# Fitting a minibinder to a PilZ domain

A tryptophan on a beta strand sits at the heart of this site on a PilZ domain-containing protein from Piscirickettsia, with loops on either side. We follow a 91-residue helical minibinder as it is modified, comparing each variant with the incumbent, the best design so far. None of these binders has been made or assayed, so every structure and binding effect is a prediction.

Target sequence: MGVLATVGASMRVRLCYTTTVDLAAAYLPFIQQGALFVATTDVLPMGTELELKLQLPDQSMTVVFGRVVWRVPVVTEMFDHIGVGVQLIGSAGIKIAQKIKNLLDEKQQ

Starting binder: NNFYGGRKLSKEDKERIRELLKELEKLLERYKNGEISEEEFDKESRELIKEILYVGYSKPTEEEKKAVEEFLEYMDVDVEEFIKRIERVLQ

Structure prediction before any mutation:
């Protein structure tokens, strides 16, 4: 089972936000340090750390670690997908959360 | 329609969330005005946020309620940002 070896080592997630509308929909500013909603059907325990490979609307690419802090097990009008809220962590997480806020504020201007 | 699109919020659910948001806004103003302590604000705001999230699942199962409770126990929530986020969702 190649899946077990891949999943057991490190969880990597690619997130591509080509528009600020898509980024705003995924960004959860009410969570400390900011968070991104990650659509997935994988069962991820609270506290699971993920490596996020992000493409942002300004075409930038970066890698940041996140931690699962919210599990959303059902699709509703409030949540378009089953998935998890992933808090951005570490010094890179702080910088990326600020960059996301800046990108979203520029659109509002 | 069919069941493939997931749960939908009824008009009643949306009205209930709007009512709960008004209660949360009033609580925030009382806290800002010094009318309640930080401890009272934290306790009361978490209960309102929990109920808003429960209604957001429409008819939540026990597993879904537990997911909300785990989130709130794990994280501090910025109440002003939460209000703004939910208002955007309801538009």
């Amino acid at each position: 089972m190649g899946v077990l070896a891949t999943v057991g080592a490190s969880m990597r997630v690619r997130l591509c936000y080509t528009t600020t509308v898509d980024l705003a929909a995924a960004y959860l500013p009410f969570i400390q340090q900011g968070a991104l909603f990650v659509a997935t059907t994988d069962v991820l325990p609270m506290g699971t750390e993920l490596e996020l490979k992000l493409q942002l609307p300004d075409q930038s690419m970066t890698v940041v670690f996140g931690r699962v802090v919210w599990r959303v097990p059902v699709v509703t009008e409030m949540f378009d997908h089953i998935g998890v809220g992933v808090q951005l962590i570490g010094s890179a997480g702080i910088k990326i959360a600020q960059k996301i806020k800046n990108l979203l504020d520029e659109k509002q201007q | 329609n069919n069941f493939y699109g997931g749960r939908k919020l009824s008009k009643e659910d949306k009205e209930r969330i709007r009512e709960l948001l008004k209660e949360l806004e009033k609580l925030l103003e009382r806290y800002k005005n010094g009318e309640i302590s930080e401890e009272e604000f934290d306790k009361e705001s978490r209960e309102l946020i929990k109920e808003i999230l429960y209604v957001g699942y429409s008819k939540p199962t026990e597993e879904e309620k537990k997911a909300v409770e785990e989130f709130l126990e794990y994280m501090d929530v910025d109440v002003e940002e939460f209000i703004k986020r939910i208002e955007r969702v309801l538009q």

That tryptophan is the target's Trp70, and the starting binder meets it with Leu53 and Phe71. Phe30, in one target loop, is surrounded by residues from the binder's last two helices and their connecting loop. A second target loop, including Pro73 through Met78, meets the binder's N-terminal loop and several of its helices.

## L9M

As a variant of the starting design, L9M is predicted to be a stronger binder. Leu9, in the binder's N-terminal loop, rests against target Glu77 and Met78 and makes a backbone hydrogen bond to Glu77. Met9 keeps only the packing against Glu77, while binder Leu53 gains contact with Met78. The flexible, unbranched methionine may let its neighbours settle better. L9M is carried forward.

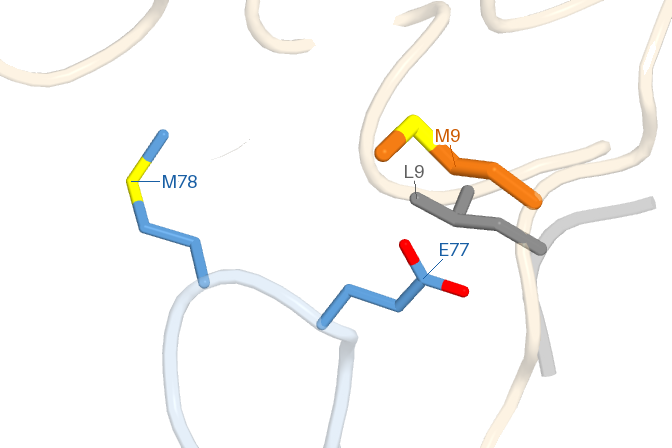
L9M beside target Glu77 and Met78, with the old side chain in gray, the new one in orange and target residues in blue. Dashes in these pictures mark polar contacts in a single prediction; some don't hold up in repeat predictions, and the text doesn't count them.

## D78N

Following D78N, the binder is expected to hold the target less tightly. Binder Asp78, in the loop before helix 4, lies against target Phe30, and their backbones share a hydrogen bond. Asparagine preserves both interactions, but binder Met9 and Leu53 lose their packing against target Glu77 and Met78, respectively. The negative charge may help organize the loop, though the local contacts offer no explanation. Asp78 stays.

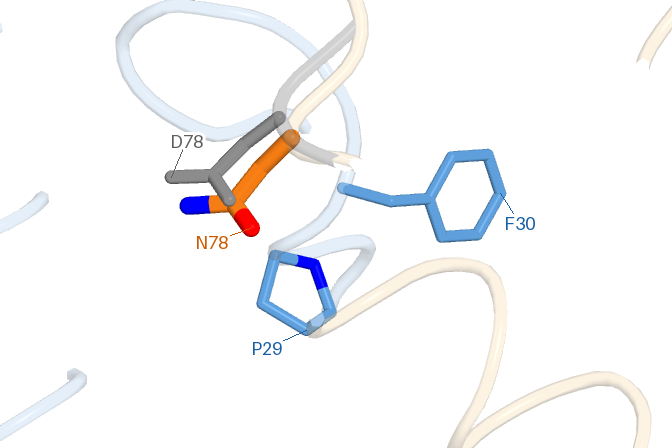
D78N beside target Pro29 and Phe30.

## M75A

The M75A variant's engagement with the target likely intensifies, according to the prediction. Binder Met75, just after helix 3, reaches target Ile31, Gln32, Val69 and Gln87, whereas alanine touches only Val69. Among other rearrangements, binder Arg7 gains a backbone hydrogen bond with target Glu77, and binder Tyr57 gains target Pro73. Removing bulk may allow a better overall seating. M75A joins the incumbent.

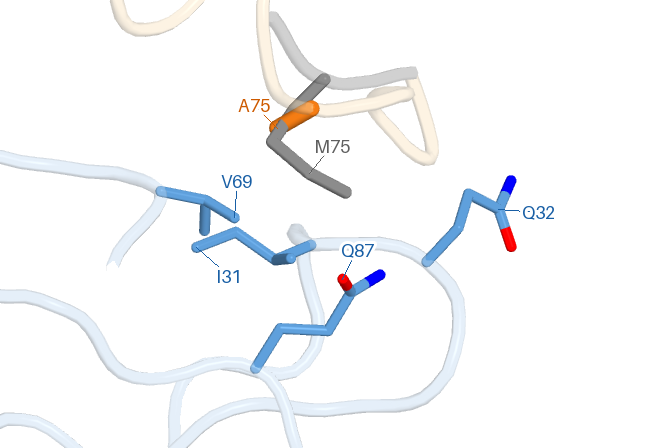
M75A with target Ile31, Gln32, Val69 and Gln87.

## Y4K

It would seem that Y4K leaves predicted affinity about where it was. Neither tyrosine nor lysine at this position in the binder's N-terminal loop makes a lasting contact with the target, which probably explains why trading a ring for a charge matters so little. Tyr4 is retained.

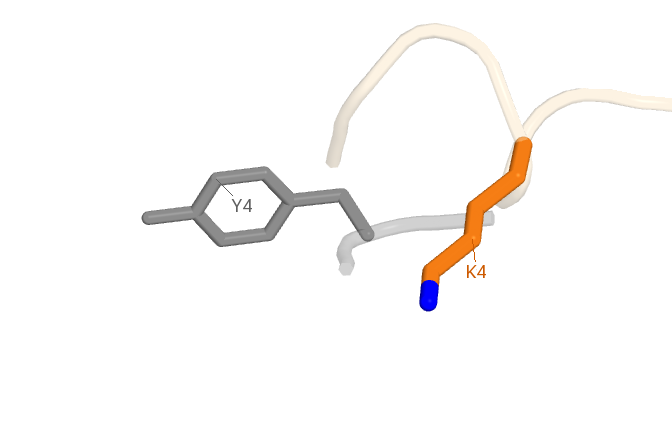
Y4K, with the old binder laid onto the new pose and no target residue near enough to draw.

## D78P+I86L

Owing to D78P+I86L, the modelled complex weakens greatly. In the incumbent, Asp78 pairs with the backbone of target Phe30, and Ile86 in helix 4 touches target Met78. The variant cannot be placed reliably on the target, so its contacts are unknown. Proline restricts the backbone and lacks an amide hydrogen, making it a plausible culprit, but its effect cannot be separated from leucine's. Both are discarded.

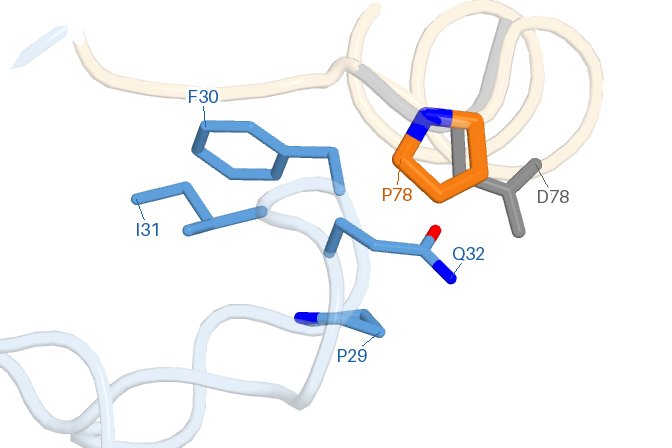
D78P with target Pro29, Phe30, Ile31 and Gln32.

## Y74V

Between Y74V and the incumbent, the predicted binding advantage goes to the incumbent. Tyr74, in binder helix 3, spreads across target Met46, Gly47, Arg67 and Val69. Valine reaches only Val69, which the neighbouring binder Ala75 no longer touches. Reduced coverage may contribute, as may the poor fit of a beta-branched residue in a helix. Tyr74 stays.

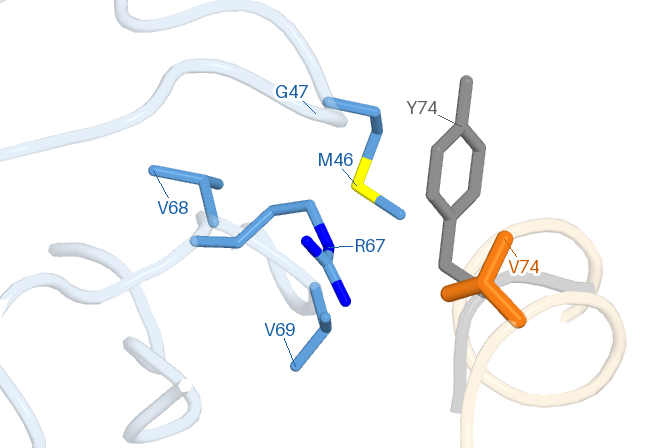
Y74V with target Met46, Gly47, Arg67, Val68 and Val69.

## V77Y

The V77Y variant is computed to be a far weaker binder than the incumbent. Val77, in the binder loop between helices 3 and 4, only grazes target Phe30 and Gln32, and tyrosine adds just a faint contact with Ile31. These contacts do not explain so large a loss, though the ring may be hard to accommodate in this loop. Valine is kept.

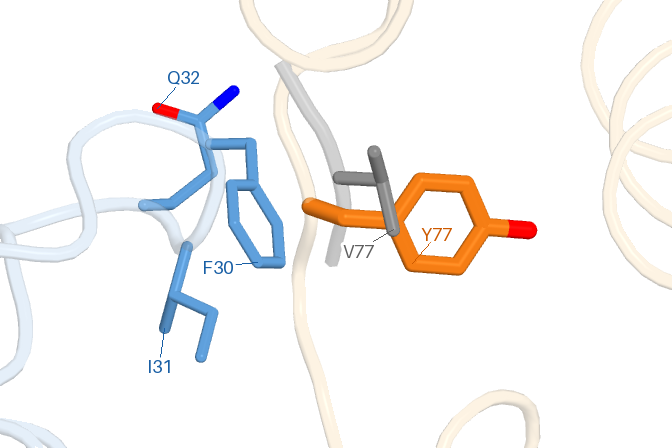
V77Y near target Phe30, Ile31 and Gln32.

## M9Y+E70F

Following M9Y+E70F, binding is predicted to be much looser. Binder Met9 makes a backbone hydrogen bond to target Glu77, but Tyr9 finds no stable contact. In helix 3, binder Glu70 touches target Met46 and forms a salt bridge with Arg71, whereas Phe70 lies against target Met46, Gly47 and Val69. The binder shifts, and its Arg7 loses backbone hydrogen bonds to target Val75 and Glu77. The new hydrophobic packing apparently cannot repay these losses. Either substitution could be responsible, and neither is kept.

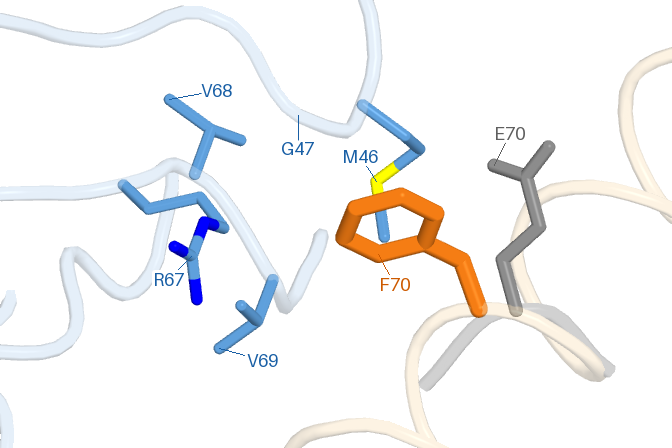
E70F near target Met46, Gly47, Arg67, Val68 and Val69, with the old binder laid onto the new pose.

## A67G

The A67G variant's modelled engagement with the target likely fades. Ala67, in binder helix 3, sets its methyl group against target Pro73. Glycine loses that contact, and binder Tyr57 and Glu64 let go of target Pro73 and Val74, respectively. Glycine probably both leaves a gap and loosens the helix. The incumbent stands.

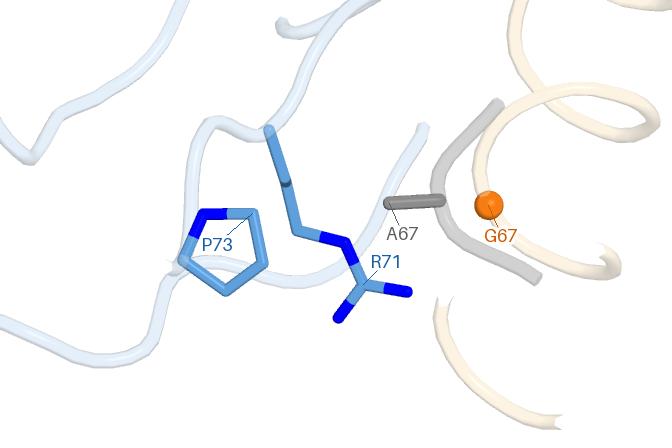
A67G beside target Arg71 and Pro73.

## F71R

It would seem that F71R leaves computed affinity far lower. Phe71, in binder helix 3, contacts target Phe30, Ile31 and Trp70. Arginine keeps only Trp70 of these and adds a hydrogen bond to the backbone of the target's own Arg71. Fitting a long, charged side chain into this largely nonpolar spot plausibly costs more than the bond returns. The substitution is dropped.

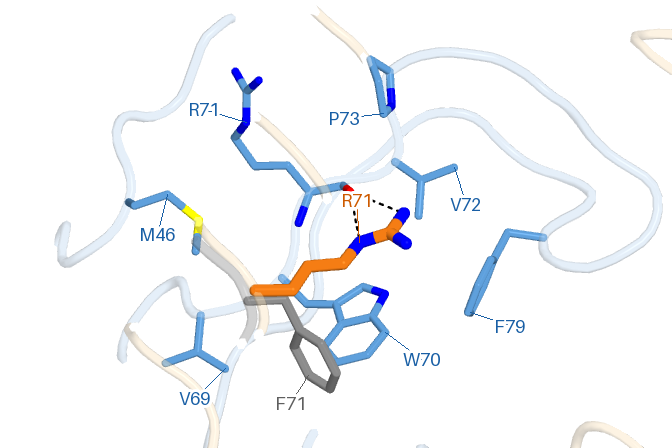
F71R among target residues including Val69, Trp70, Arg71 and Pro73.

## K43R+Y57L

Owing to K43R+Y57L, the complex is expected to weaken. Both positions lie in binder helix 2, where residue 43 makes no persistent target contact as lysine or arginine. Tyr57 covers target Pro73, Val74 and Thr76, while leucine merely brushes the last two. Suspicion falls on the lost ring, although this pair alone cannot establish that. Neither substitution is retained.

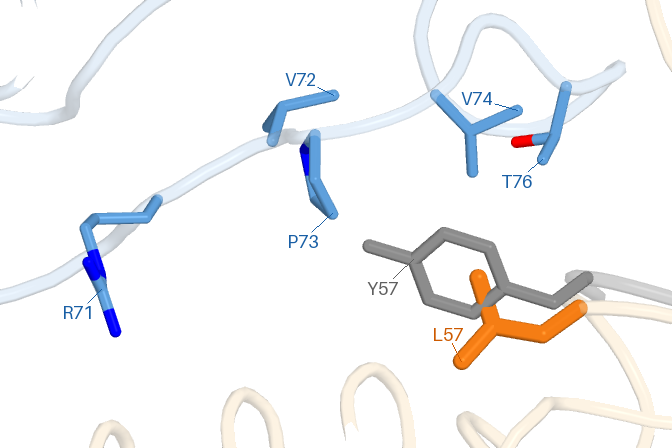
Y57L, from K43R+Y57L, near target Pro73, Val74 and Thr76.

## Y57L

With Y57L alone against the incumbent, predicted binding favors the incumbent. Leucine again only skims target Val74 and Thr76, and binder Ala67 loses target Pro73. Y57L is therefore enough to cause a loss without K43R, probably because a broad aromatic ring covers this loop better than leucine can. Tyr57 stays.

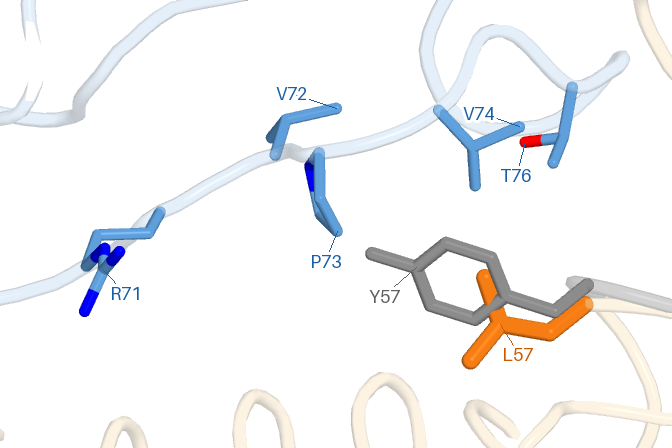
Y57L alone, near target Pro73, Val74 and Thr76.

## I52L

As a variant of the incumbent, I52L is a weaker binder in the prediction. Either isomer at this position in binder helix 2 makes only marginal contact with target Met78. However, binder Leu53 loses target Trp70, and binder Ala67 loses target Pro73, suggesting that the shape of residue 52 helps position other side chains. Ile52 is kept.

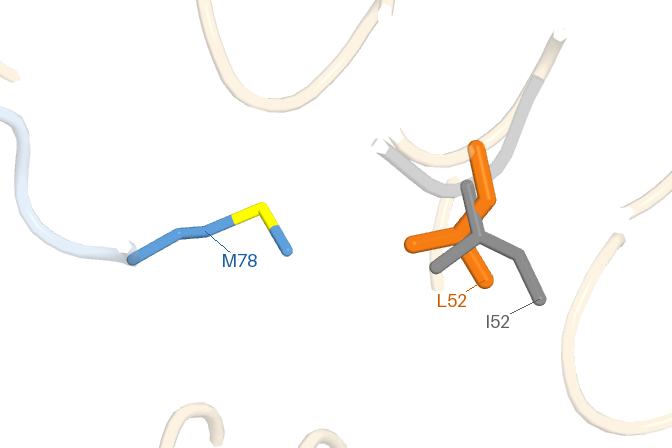
I52L near target Met78.

## G56V+A67I

Following G56V+A67I, the binder is predicted to grip the target more tightly. Gly56 in helix 2 scarcely reaches target Thr76 and Met78, whereas valine sits against Thr76. In helix 3, Ile67 keeps alanine's contact with target Pro73 and adds Arg71. Binder Leu53 and Arg85 also gain target Met78, although some contacts are lost, including two with target Glu77. The larger nonpolar side chains probably fill spare room, but their separate contributions are unknown. Both enter the incumbent.

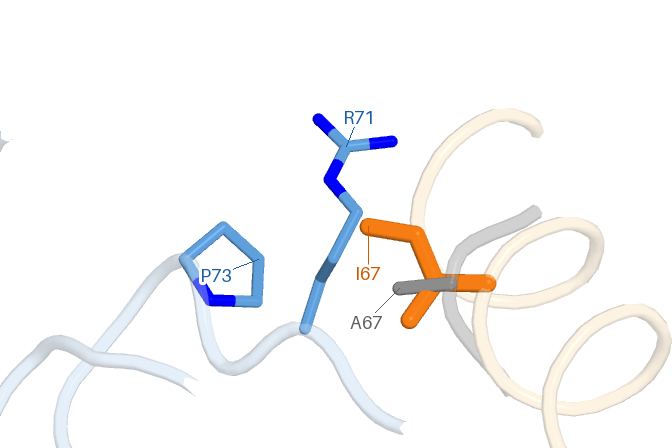
A67I beside target Arg71 and Pro73.

## F71T

The F71T variant's computed engagement with the target likely grows. Threonine gives up phenylalanine's contacts with target Phe30 and Ile31, keeps Trp70 and hydrogen-bonds to the backbone of target Arg71. Binder Phe3, Arg7 and Tyr57 gain packing against target Val75, Val74 and Pro73, respectively.

Arginine has the same two partners and fares badly, so the hydrogen bond alone is no explanation. A compact, uncharged side chain may be what lets the binder settle, though the incumbent also differs between the two comparisons. F71T is carried forward.

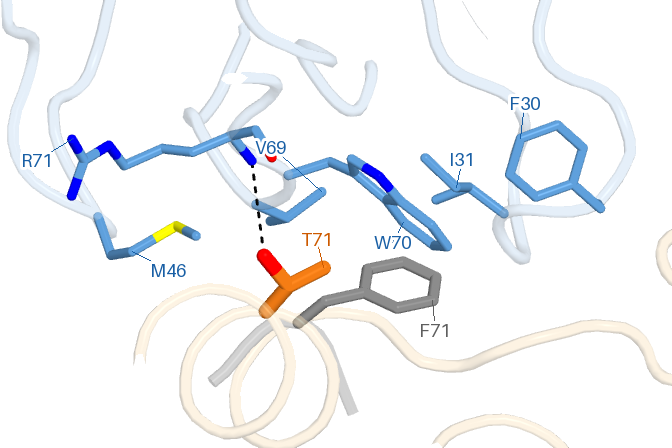
F71T with target Phe30, Ile31, Met46, Val69, Trp70 and Arg71.

## T71N

T71N appears to leave predicted affinity roughly unchanged. Like threonine, asparagine lies against target Trp70 and bonds to the backbone of target Arg71. This supports the idea that a small, neutral, polar residue suits the position. With no clear gain, Thr71 stays.

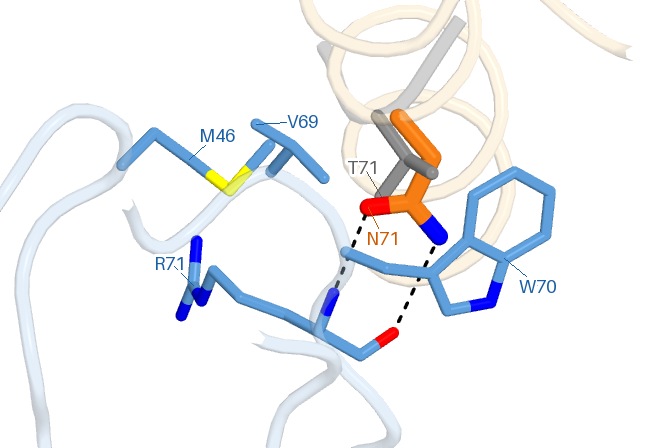
T71N with target Met46, Val69, Trp70 and Arg71.

## D76W

With D76W, the modelled complex holds together about as before. Both residues at this binder loop position touch target Gln32 and share a backbone-to-backbone hydrogen bond with it, which may explain the indifference to the side chain. Binder Thr71 loses its hydrogen bond to the target, another hint that this bond is not decisive. Asp76 is retained.

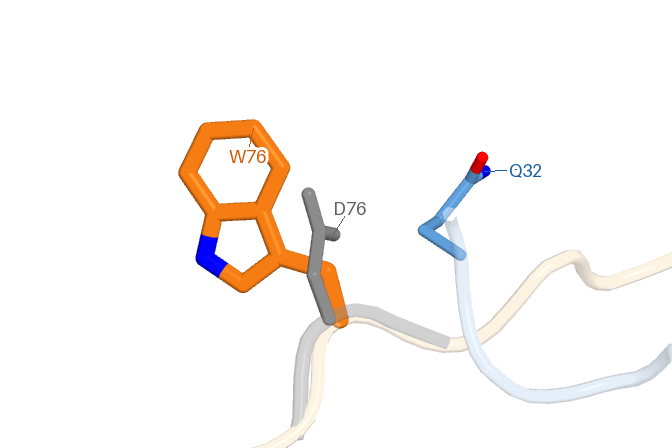
D76W beside target Gln32.

## E64W

E64W against the incumbent is approximately a tie in predicted binding. Glu64, in binder helix 3, only grazes target Pro73 and Val74. Tryptophan makes fuller contact with both, while binder Arg7 loses target Thr76. The changes may offset each other, a reminder that added contact need not bring a net benefit. Glu64 stays.

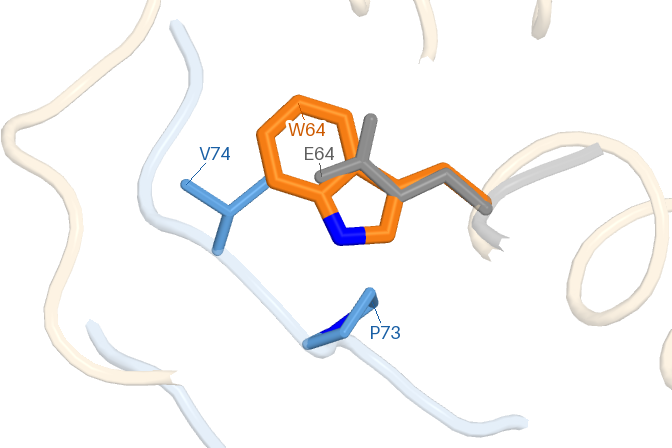
E64W beside target Pro73 and Val74.

## Y74S

As a variant of the incumbent, Y74S is expected to be about as effective a binder. Serine keeps tyrosine's contacts with target Met46 and Val69 but loses Gly47, while binder Glu70 trades target Met46 for a salt bridge with Arg71. The ring thus seems dispensable here. Valine's earlier loss may instead reflect its branching, its failure to reach Met46 or the different incumbent. Tyr74 is kept.

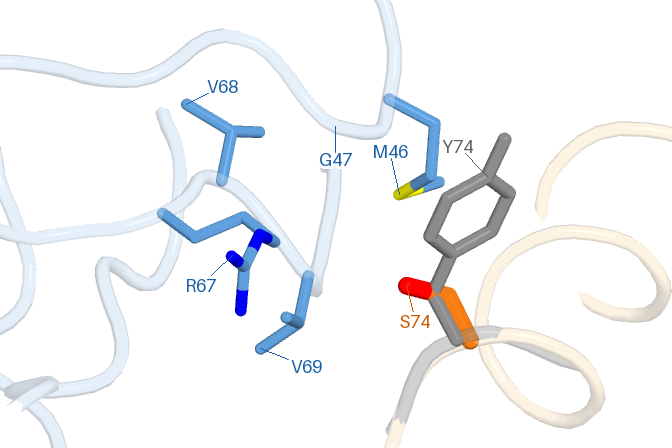
Y74S with target Met46, Gly47, Arg67, Val68 and Val69.

## L9M+G56V+A67I+F71T+M75A

The best design overall carries these five substitutions and is predicted to bind far better than the starting design, with a confidently modelled interface.

Final binder: NNFYGGRKMSKEDKERIRELLKELEKLLERYKNGEISEEEFDKESRELIKEILYVVYSKPTEEEKKIVEETLEYADVDVEEFIKRIERVLQ

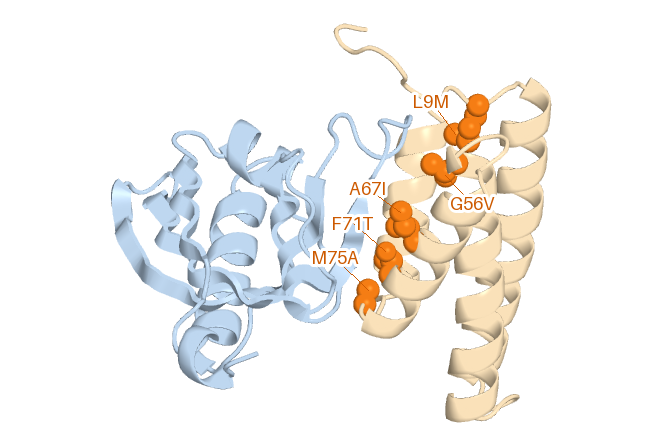
The final complex, with the target in pale blue, the binder in pale orange and side chains that differ from the start as orange spheres.

## What this target wants from a binder

Over target Val69 and Trp70, the predictions favor compact side chains at two binder positions: threonine or asparagine at 71 and alanine at 75, with Leu53 providing further nonpolar contact. Along the target loop from Pro73 to Met78, they favor fuller packing, supplied by an aromatic Tyr57 and the pair Val56 and Ile67. Binder Arg7 and Met9 hold that loop through backbone hydrogen bonds, and Lys14 forms a salt bridge with target Glu77. On the other flank, binder Asp76 and Asp78 pair with the backbones of target Gln32 and Phe30, while helix 4 covers target Phe30 and Met78.

The predictions tolerate the substitutions tried at binder positions 4, 64 and 76, as well as serine at 74. They strongly disfavor arginine at 71, tyrosine at 77 and the pairs D78P+I86L and M9Y+E70F. They also disfavor leucine at 52 or 57, glycine at 67, valine at 74 and asparagine at 78. Overall, they favor a binder that leaves room around the target's Trp70, fills the space beside Pro73 and Thr76, and keeps its backbone paired with both flanking loops.